# Designing a nanobody against a Paenibacillus phage protein

Target, a phage protein from Paenibacillus: MPLIYHFDPEQVRIRETVNEEDVEFELTFLQNESLFSNMREVQKKFEDNDVYTDVLFYLNQDQERQYRIIVRKDFYDDFLLALMKYRIVNKLEWVD

Starting nanobody, numbered sequentially along the chain: QVQLQESGGGLEQAGDSLRLSCAASGLTDDRYEMGWFRQAPGKEREFVAYINWVVGSTYYTNSVKGRFTISRDNAKNTVYLQMNSLKPEDTAVYYCARSNVIGEEFLESDINYWGQGTQVTVSS

The predicted pose of the binder on its target:
Amino acid sequence: MPLIYHFDPEQVRIRETVNEEDVEFELTFLQNESLFSNMREVQKKFEDNDVYTDVLFYLNQDQERQYRIIVRKDFYDDFLLALMKYRIVNKLEWVD
Amino acid sequence: QVQLQESGGGLEQAGDSLRLSCAASGLTDDRYEMGWFRQAPGKEREFVAYINWVVGSTYYTNSVKGRFTISRDNAKNTVYLQMNSLKPEDTAVYYCARSNVIGEEFLESDINYWGQGTQVTVSS
Repeated sequence: MPLIYHFDPEQVRIRETVNEEDVEFELTFLQNESLFSNMREVQKKFEDNDVYTDVLFYLNQDQERQYRIIVRKDFYDDFLLALMKYRIVNKLEWVD
Repeated sequence: QVQLQESGGGLEQAGDSLRLSCAASGLTDDRYEMGWFRQAPGKEREFVAYINWVVGSTYYTNSVKGRFTISRDNAKNTVYLQMNSLKPEDTAVYYCARSNVIGEEFLESDINYWGQGTQVTVSS
């Protein structure tokens, strides 16, 4: 039963590339410095412990205000919950 | 490796209906988008319709809205394009396409796998 997310496309663009063992997210923050700053809190949540060893955050050198995040599939739902907690996404729901 | 096989193309009269099928094999994950592009003689390949495999949301180019319906059968790993009220302008090679990229659009540049194409010809 997949978990899906909703976001304001005027504030952020979200794109997933699904690979065999991970998902690569590209998040581009448009007009809202507050949301861009909130990604640092998401990053801290995953980097400031020993549990999430395969959630990797990069700032894209070629695109201003773009994060690239590589998320092992085990941590996919944990990553979505963090995006929700820090208001990057505005709704999560289960789809039957 | 993912492989896509189209079927159901043919010659039809304007106003008739036709159903295309695209059977997928070799699927290894559940997060992808599938859809259809078409290419008329002398024209660039254009988007027709897609379906988000997980959510099941469907999207159509304006020229086919209300006439074409995309659907899926998860048990058969098959996507269908029901084409009603066919017009001569629908004449094209129809390509099934699959992308591992999930976003707001179904872009040709994001397509990972293409079918071989099936010819649809609609006469006046």

All structures and binding effects here were computed rather than measured, so they may be mistaken.

## CDR3 and CDR1

The first variant, I102V in CDR3, was predicted to be harmful. I102 had formed a backbone-to-backbone hydrogen bond with target E16, and with valine the complex could not be modelled reliably. Valine has the same backbone groups, so that bond alone did not explain the result.

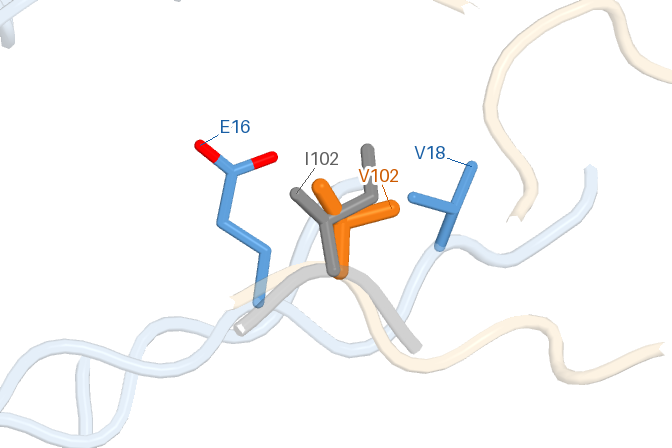
I102V near target E16 and V18, with the old side chain gray, the new one orange and target residues blue. Each close-up shows one of several predicted models, with close polar atoms joined by dashes; the description keeps to bonds found in a majority of the models.

With R31Y in CDR1 and V101I in CDR3, predicted binding was much weaker. R31 had made a salt bridge to target E16, rested against V18 and Y76, and hydrogen-bonded to Y76. V101 had lain against target R15 and T17. No dependable pose emerged, and the blame could not be divided between the mutations.

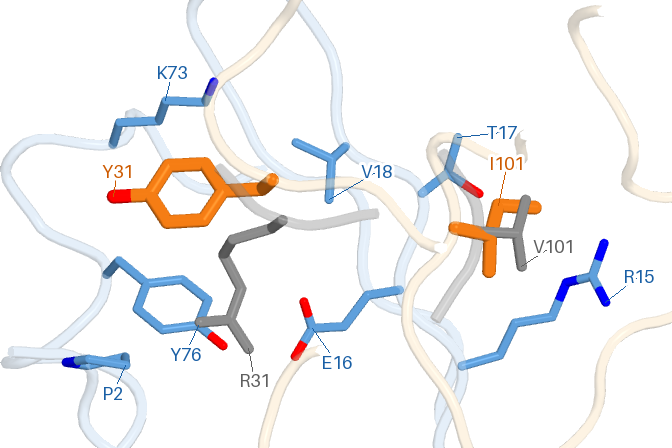
R31Y and V101I laid onto the earlier design's pose, near target R15, E16, T17, V18 and Y76.

R31W on its own was expected to hurt. Its binding geometry was also uncertain, but tryptophan's rigid, neutral ring plausibly made a poor substitute for arginine's flexible chain and charged, hydrogen-bonding tip.

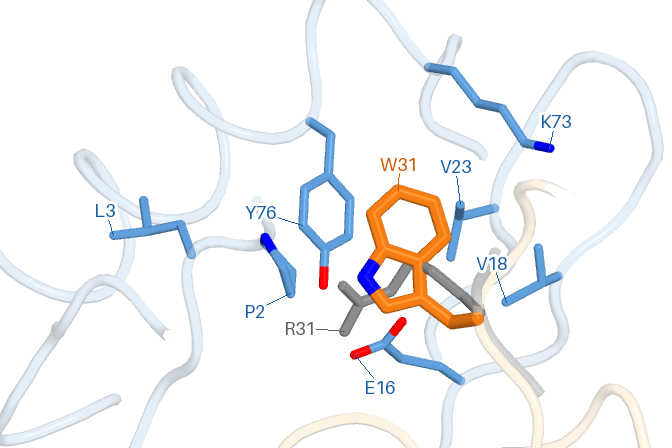
R31W with target E16, V18 and Y76 among the surrounding residues.

Combining D29E in CDR1 with V101L gave far lower predicted affinity. D29 had touched target V18, while V101 had sat on R15 and T17. Both mutations lengthened a contacting side chain, which may have caused crowding, but there was no trustworthy pose in which to check. The starting design remained the baseline.

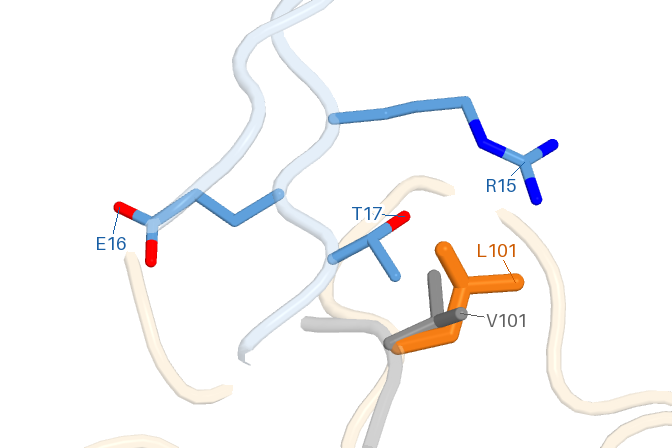
V101L beside target R15, E16 and T17.

## CDR2, the target's N-terminus and the neighboring loops

V54L in CDR2 made the modelled interaction stronger and became the baseline. Both valine and leucine packed against target P2, and the longer leucine may have fitted this nonpolar patch more snugly. Elsewhere, binder E104 gained a salt bridge to target R13, binder R31 lost its bridge to E16, and binder N100 stopped packing against V18.

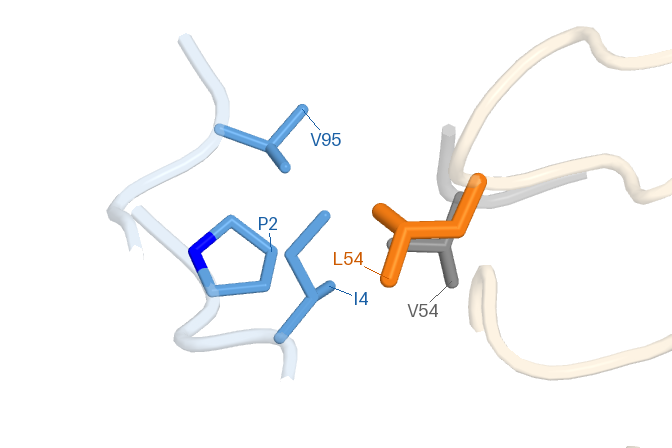
V54L near target P2, I4 and V95.

G103A in CDR3 was predicted to be helpful and was carried forward. Glycine had only grazed target I14, whereas alanine rested against R15. The added methyl group may also have steadied the loop, since alanine allows fewer backbone conformations. Binder E105 gained a salt bridge to R15, and binder E104 traded its bridge to R13 for contact with target F7.

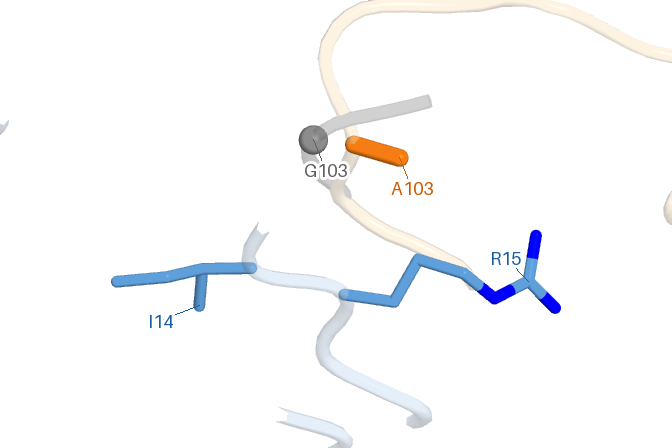
G103A beside target I14 and R15.

Predicted binding was weaker with L54S plus L107W. In the baseline, L54 covered both target P2 and I4, but the small, polar serine kept only I4. L107 in CDR3 had brushed target R15, and tryptophan found no consistent contact. Either change could have been responsible. The variant gained a salt bridge from binder R31 to E16 and a hydrogen bond from binder N100 to the V18 backbone, which evidently did not compensate.

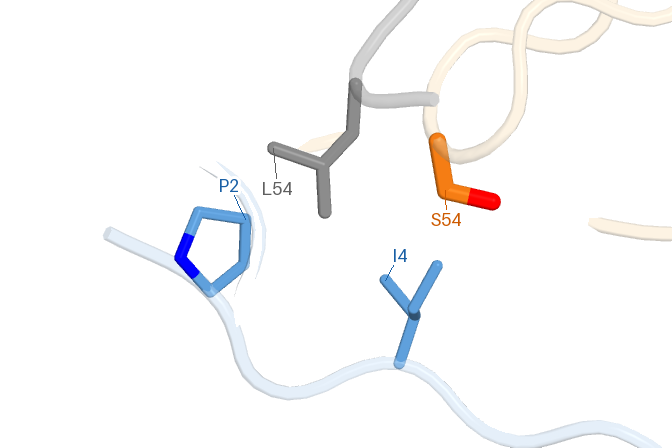
L54S next to target P2 and I4.

R31E was expected to hurt badly. Arginine had packed against target V18 and Y76, while glutamate placed a negative charge close to target E16. Repulsion was a likely contributor, and the disruption spread: binder D29 lost a salt bridge to target K73, and binder L54 and V55 came away from P2 and I4, respectively. A new hydrogen bond from binder N100 to the V18 backbone did not offset this.

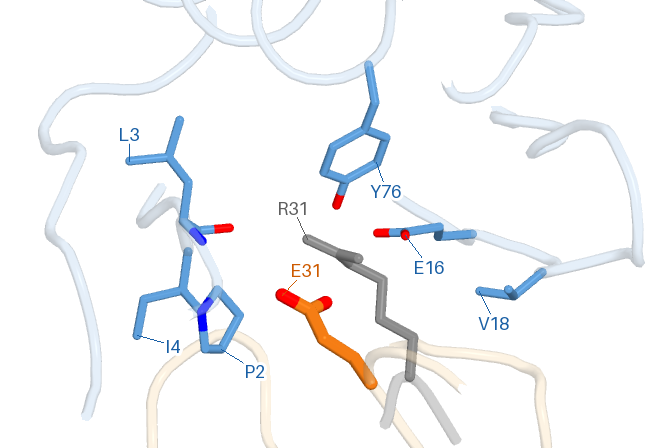
R31E amid target P2, L3, I4, E16, V18 and Y76.

## CDR3 and its surroundings, from target F7 to T17

V101T together with the reversion A103G lowered predicted affinity. Threonine turned valine's packing against target T17 into a hydrogen bond, while glycine kept only glancing contact with I14 and R15. Binder E104 also left F7, and E105 lost its bridge to R15. This largely undid the contacts gained with G103A, making the reversion the likelier culprit.

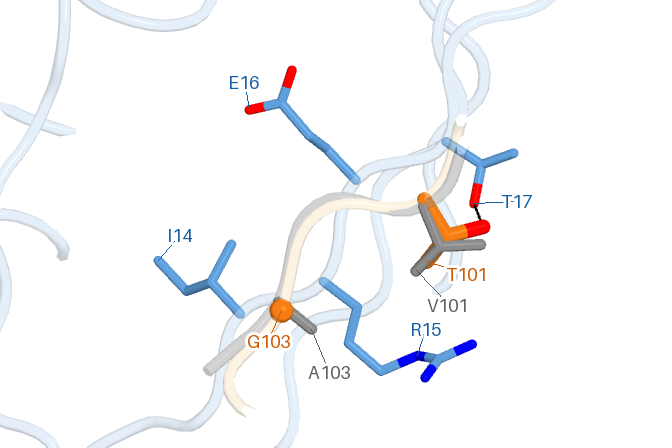
V101T and A103G along target I14, R15, E16 and T17.

With L107T, the modelled interaction got much weaker. Leucine had only skimmed target R15, and threonine made no lasting contact. However, binder V101 lost its packing on T17 and E105 its salt bridge to R15. Leucine may therefore have supported the shape of CDR3, a role that its slight target contact would not reveal.

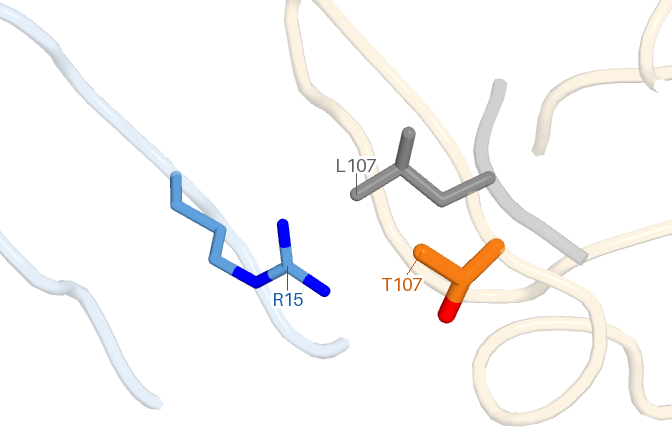
L107T near target R15.

E104Y was predicted to be very harmful. Glutamate and tyrosine both lay against target F7, so the contacts offered no explanation. Placing an aromatic ring beside another was not enough to earn a predicted gain.

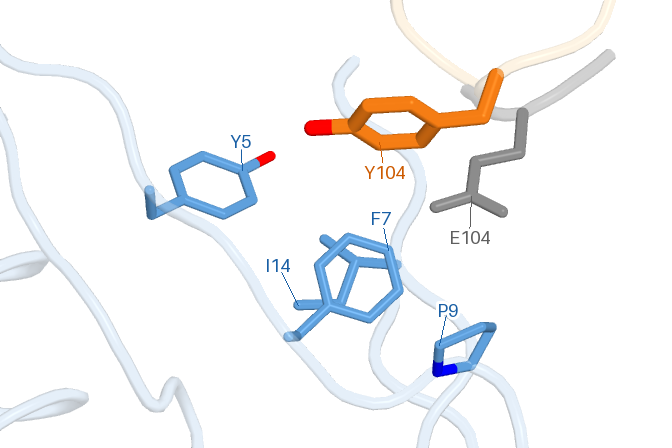
E104Y near target Y5, F7, P9 and I14.

Pairing E33M in CDR1 with V101T raised predicted affinity, and this variant became the baseline. Neither residue at position 33 touched the target consistently. T101 again hydrogen-bonded to target T17, its hydroxyl offering a polar partner while preserving valine's size and branching. Binder A103 no longer packed against R15, and E105 lost its bridge there. The hydrogen bond was an appealing explanation, but methionine could have acted indirectly, and neither mutation was tested alone.

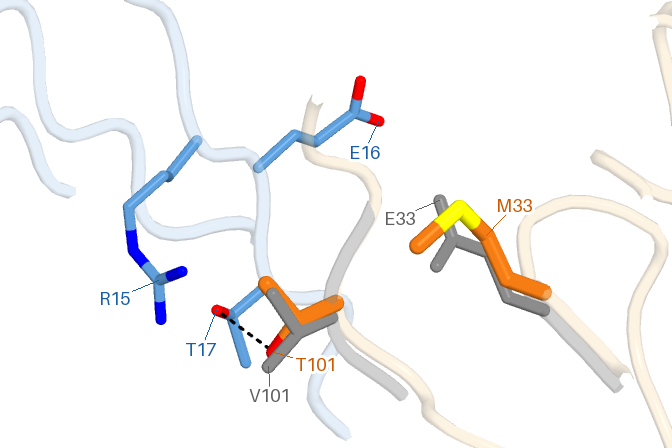
V101T and E33M, shown with target R15, E16 and T17.

## The CDR1 and CDR2 side of the interface

R31S was expected to hurt. In this baseline, R31 hydrogen-bonded to the backbone of target L3 and to Y76, and also packed against Y76. Serine managed only a faint touch on V18. Considered alongside the aromatic and acidic replacements, this suggested that the site favored arginine's combination of reach, hydrogen-bond donors and positive charge.

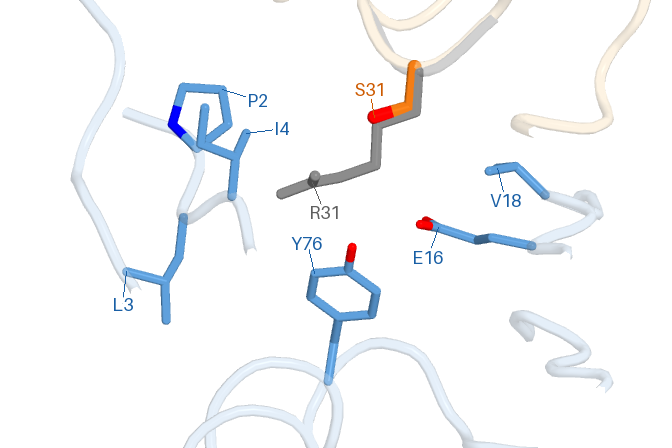
R31S near target L3, E16, V18 and Y76.

L54I with A103G gave much weaker predicted binding. Leucine had contacted target P2 and I4, but isoleucine, which branches closer to the backbone, kept only P2. Alanine and glycine at 103 both had marginal contact with target I14 and R15, and binder E105 gained a salt bridge to R13. Poorer packing at 54 and a looser CDR3 were both plausible causes, and this variant could not separate them.

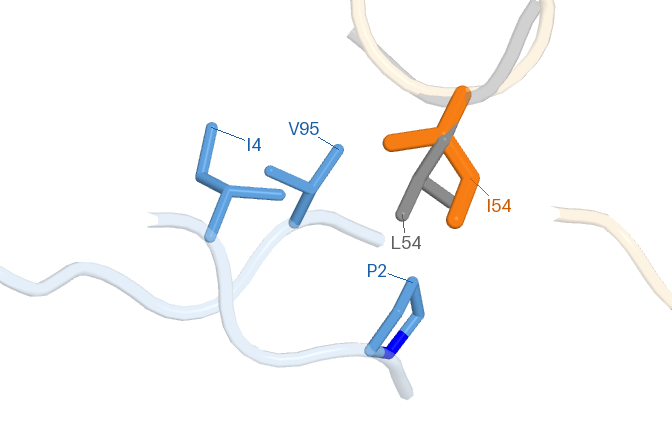
L54I beside target P2, I4 and V95.

The combination of D30I in CDR1 and V55A in CDR2 was predicted to be helpful and was kept as the baseline. Aspartate had hardly reached target P2, whereas isoleucine packed against it, a sensible match for proline's nonpolar ring. Alanine gave up most of valine's contact with target I4. The new packing may have outweighed that loss, although the individual effects were unknown.

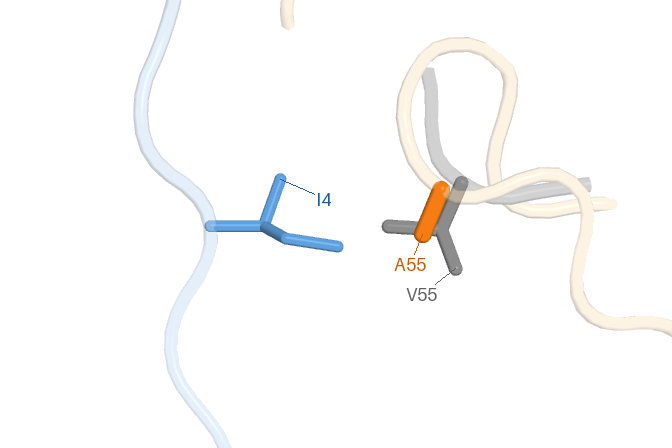
V55A next to target I4.

Predicted affinity was far lower with D29Y. Aspartate had formed a salt bridge with target K73, and tyrosine lay against V18 instead. The extra nonpolar surface apparently could not replace the charge pair. D29E had also been part of an unfavorable variant, so acidity alone was not shown to be sufficient.

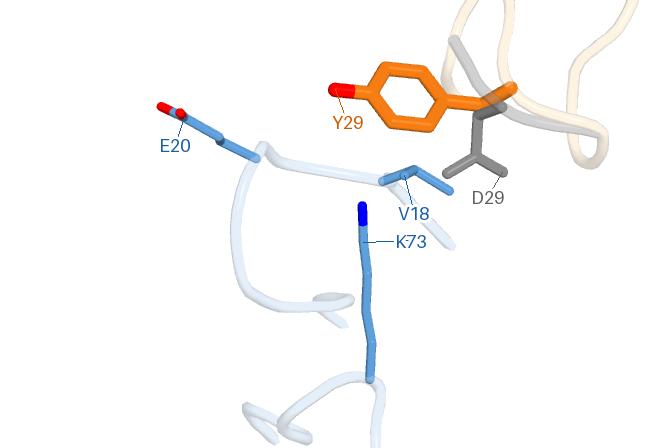
D29Y near target V18, E20 and K73.

## CDR3 beside target T17

T101N made the modelled interaction much weaker. Asparagine kept the hydrogen bond to target T17 and added packing against R15, while binder E105 regained its salt bridge to R15. These added contacts did not account for the decline. Threonine's compact, branched shape, which suits an extended backbone, may have mattered more.

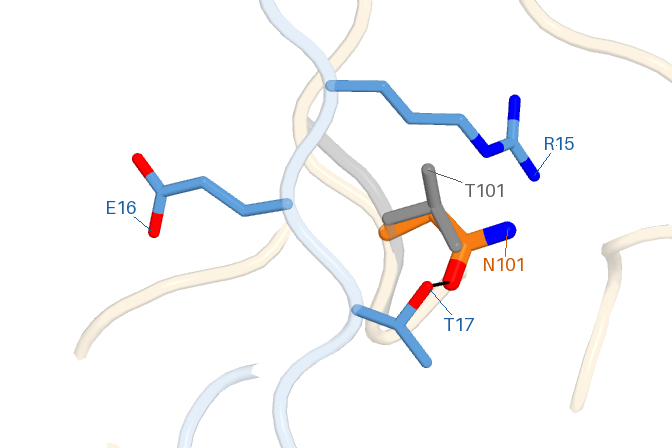
T101N beside target R15, E16 and T17.

## The complex as a whole

The best design carried D30I, E33M, V54L, V55A, V101T and G103A. Its predicted binding was far stronger than that of the starting nanobody, and its interface was modelled with confidence.

Final sequence: QVQLQESGGGLEQAGDSLRLSCAASGLTDIRYMMGWFRQAPGKEREFVAYINWLAGSTYYTNSVKGRFTISRDNAKNTVYLQMNSLKPEDTAVYYCARSNTIAEEFLESDINYWGQGTQVTVSS

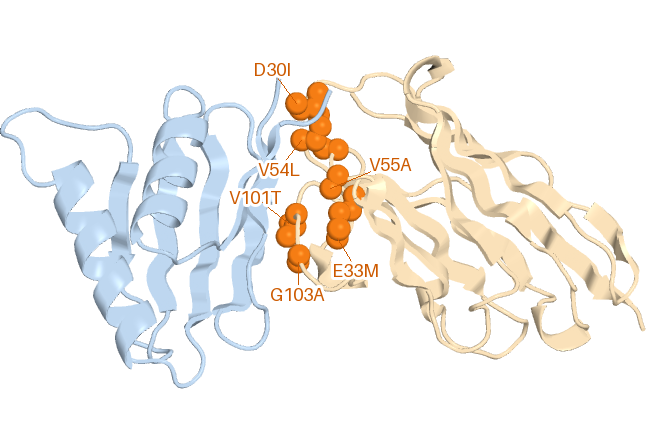
The final complex, with the target pale blue, the binder pale orange and side chains that differ from the start as orange spheres.

The predictions favored a CDR3 running along the target's R15–V18 strand, with backbone hydrogen bonds from binder N100 to V18 and from I102 to E16. Isoleucine was preferred over valine at 102, and alanine over glycine at 103. Position 101 appeared to suit a small, branched residue, with threonine adding a hydrogen bond to target T17. Binder D110 paired with target R15, E104 rested on F7, and L107 was worth keeping despite its minimal contact.

Near the target's N-terminus, the predictions favored nonpolar packing, with binder L54 against P2, I4 and V95, and I30 against P2. Beside that patch, they favored binder R31 reaching the L3 backbone and Y76, and a short acidic residue at 29 facing target K73.

The changes to avoid, on these predictions, were replacing R31 (especially with a negative charge near target E16), putting tyrosine at 29 or 104, putting threonine at 107, and putting asparagine at 101. Isoleucine or leucine at 101 and serine or isoleucine at 54 also looked unpromising, though each appeared only alongside another mutation.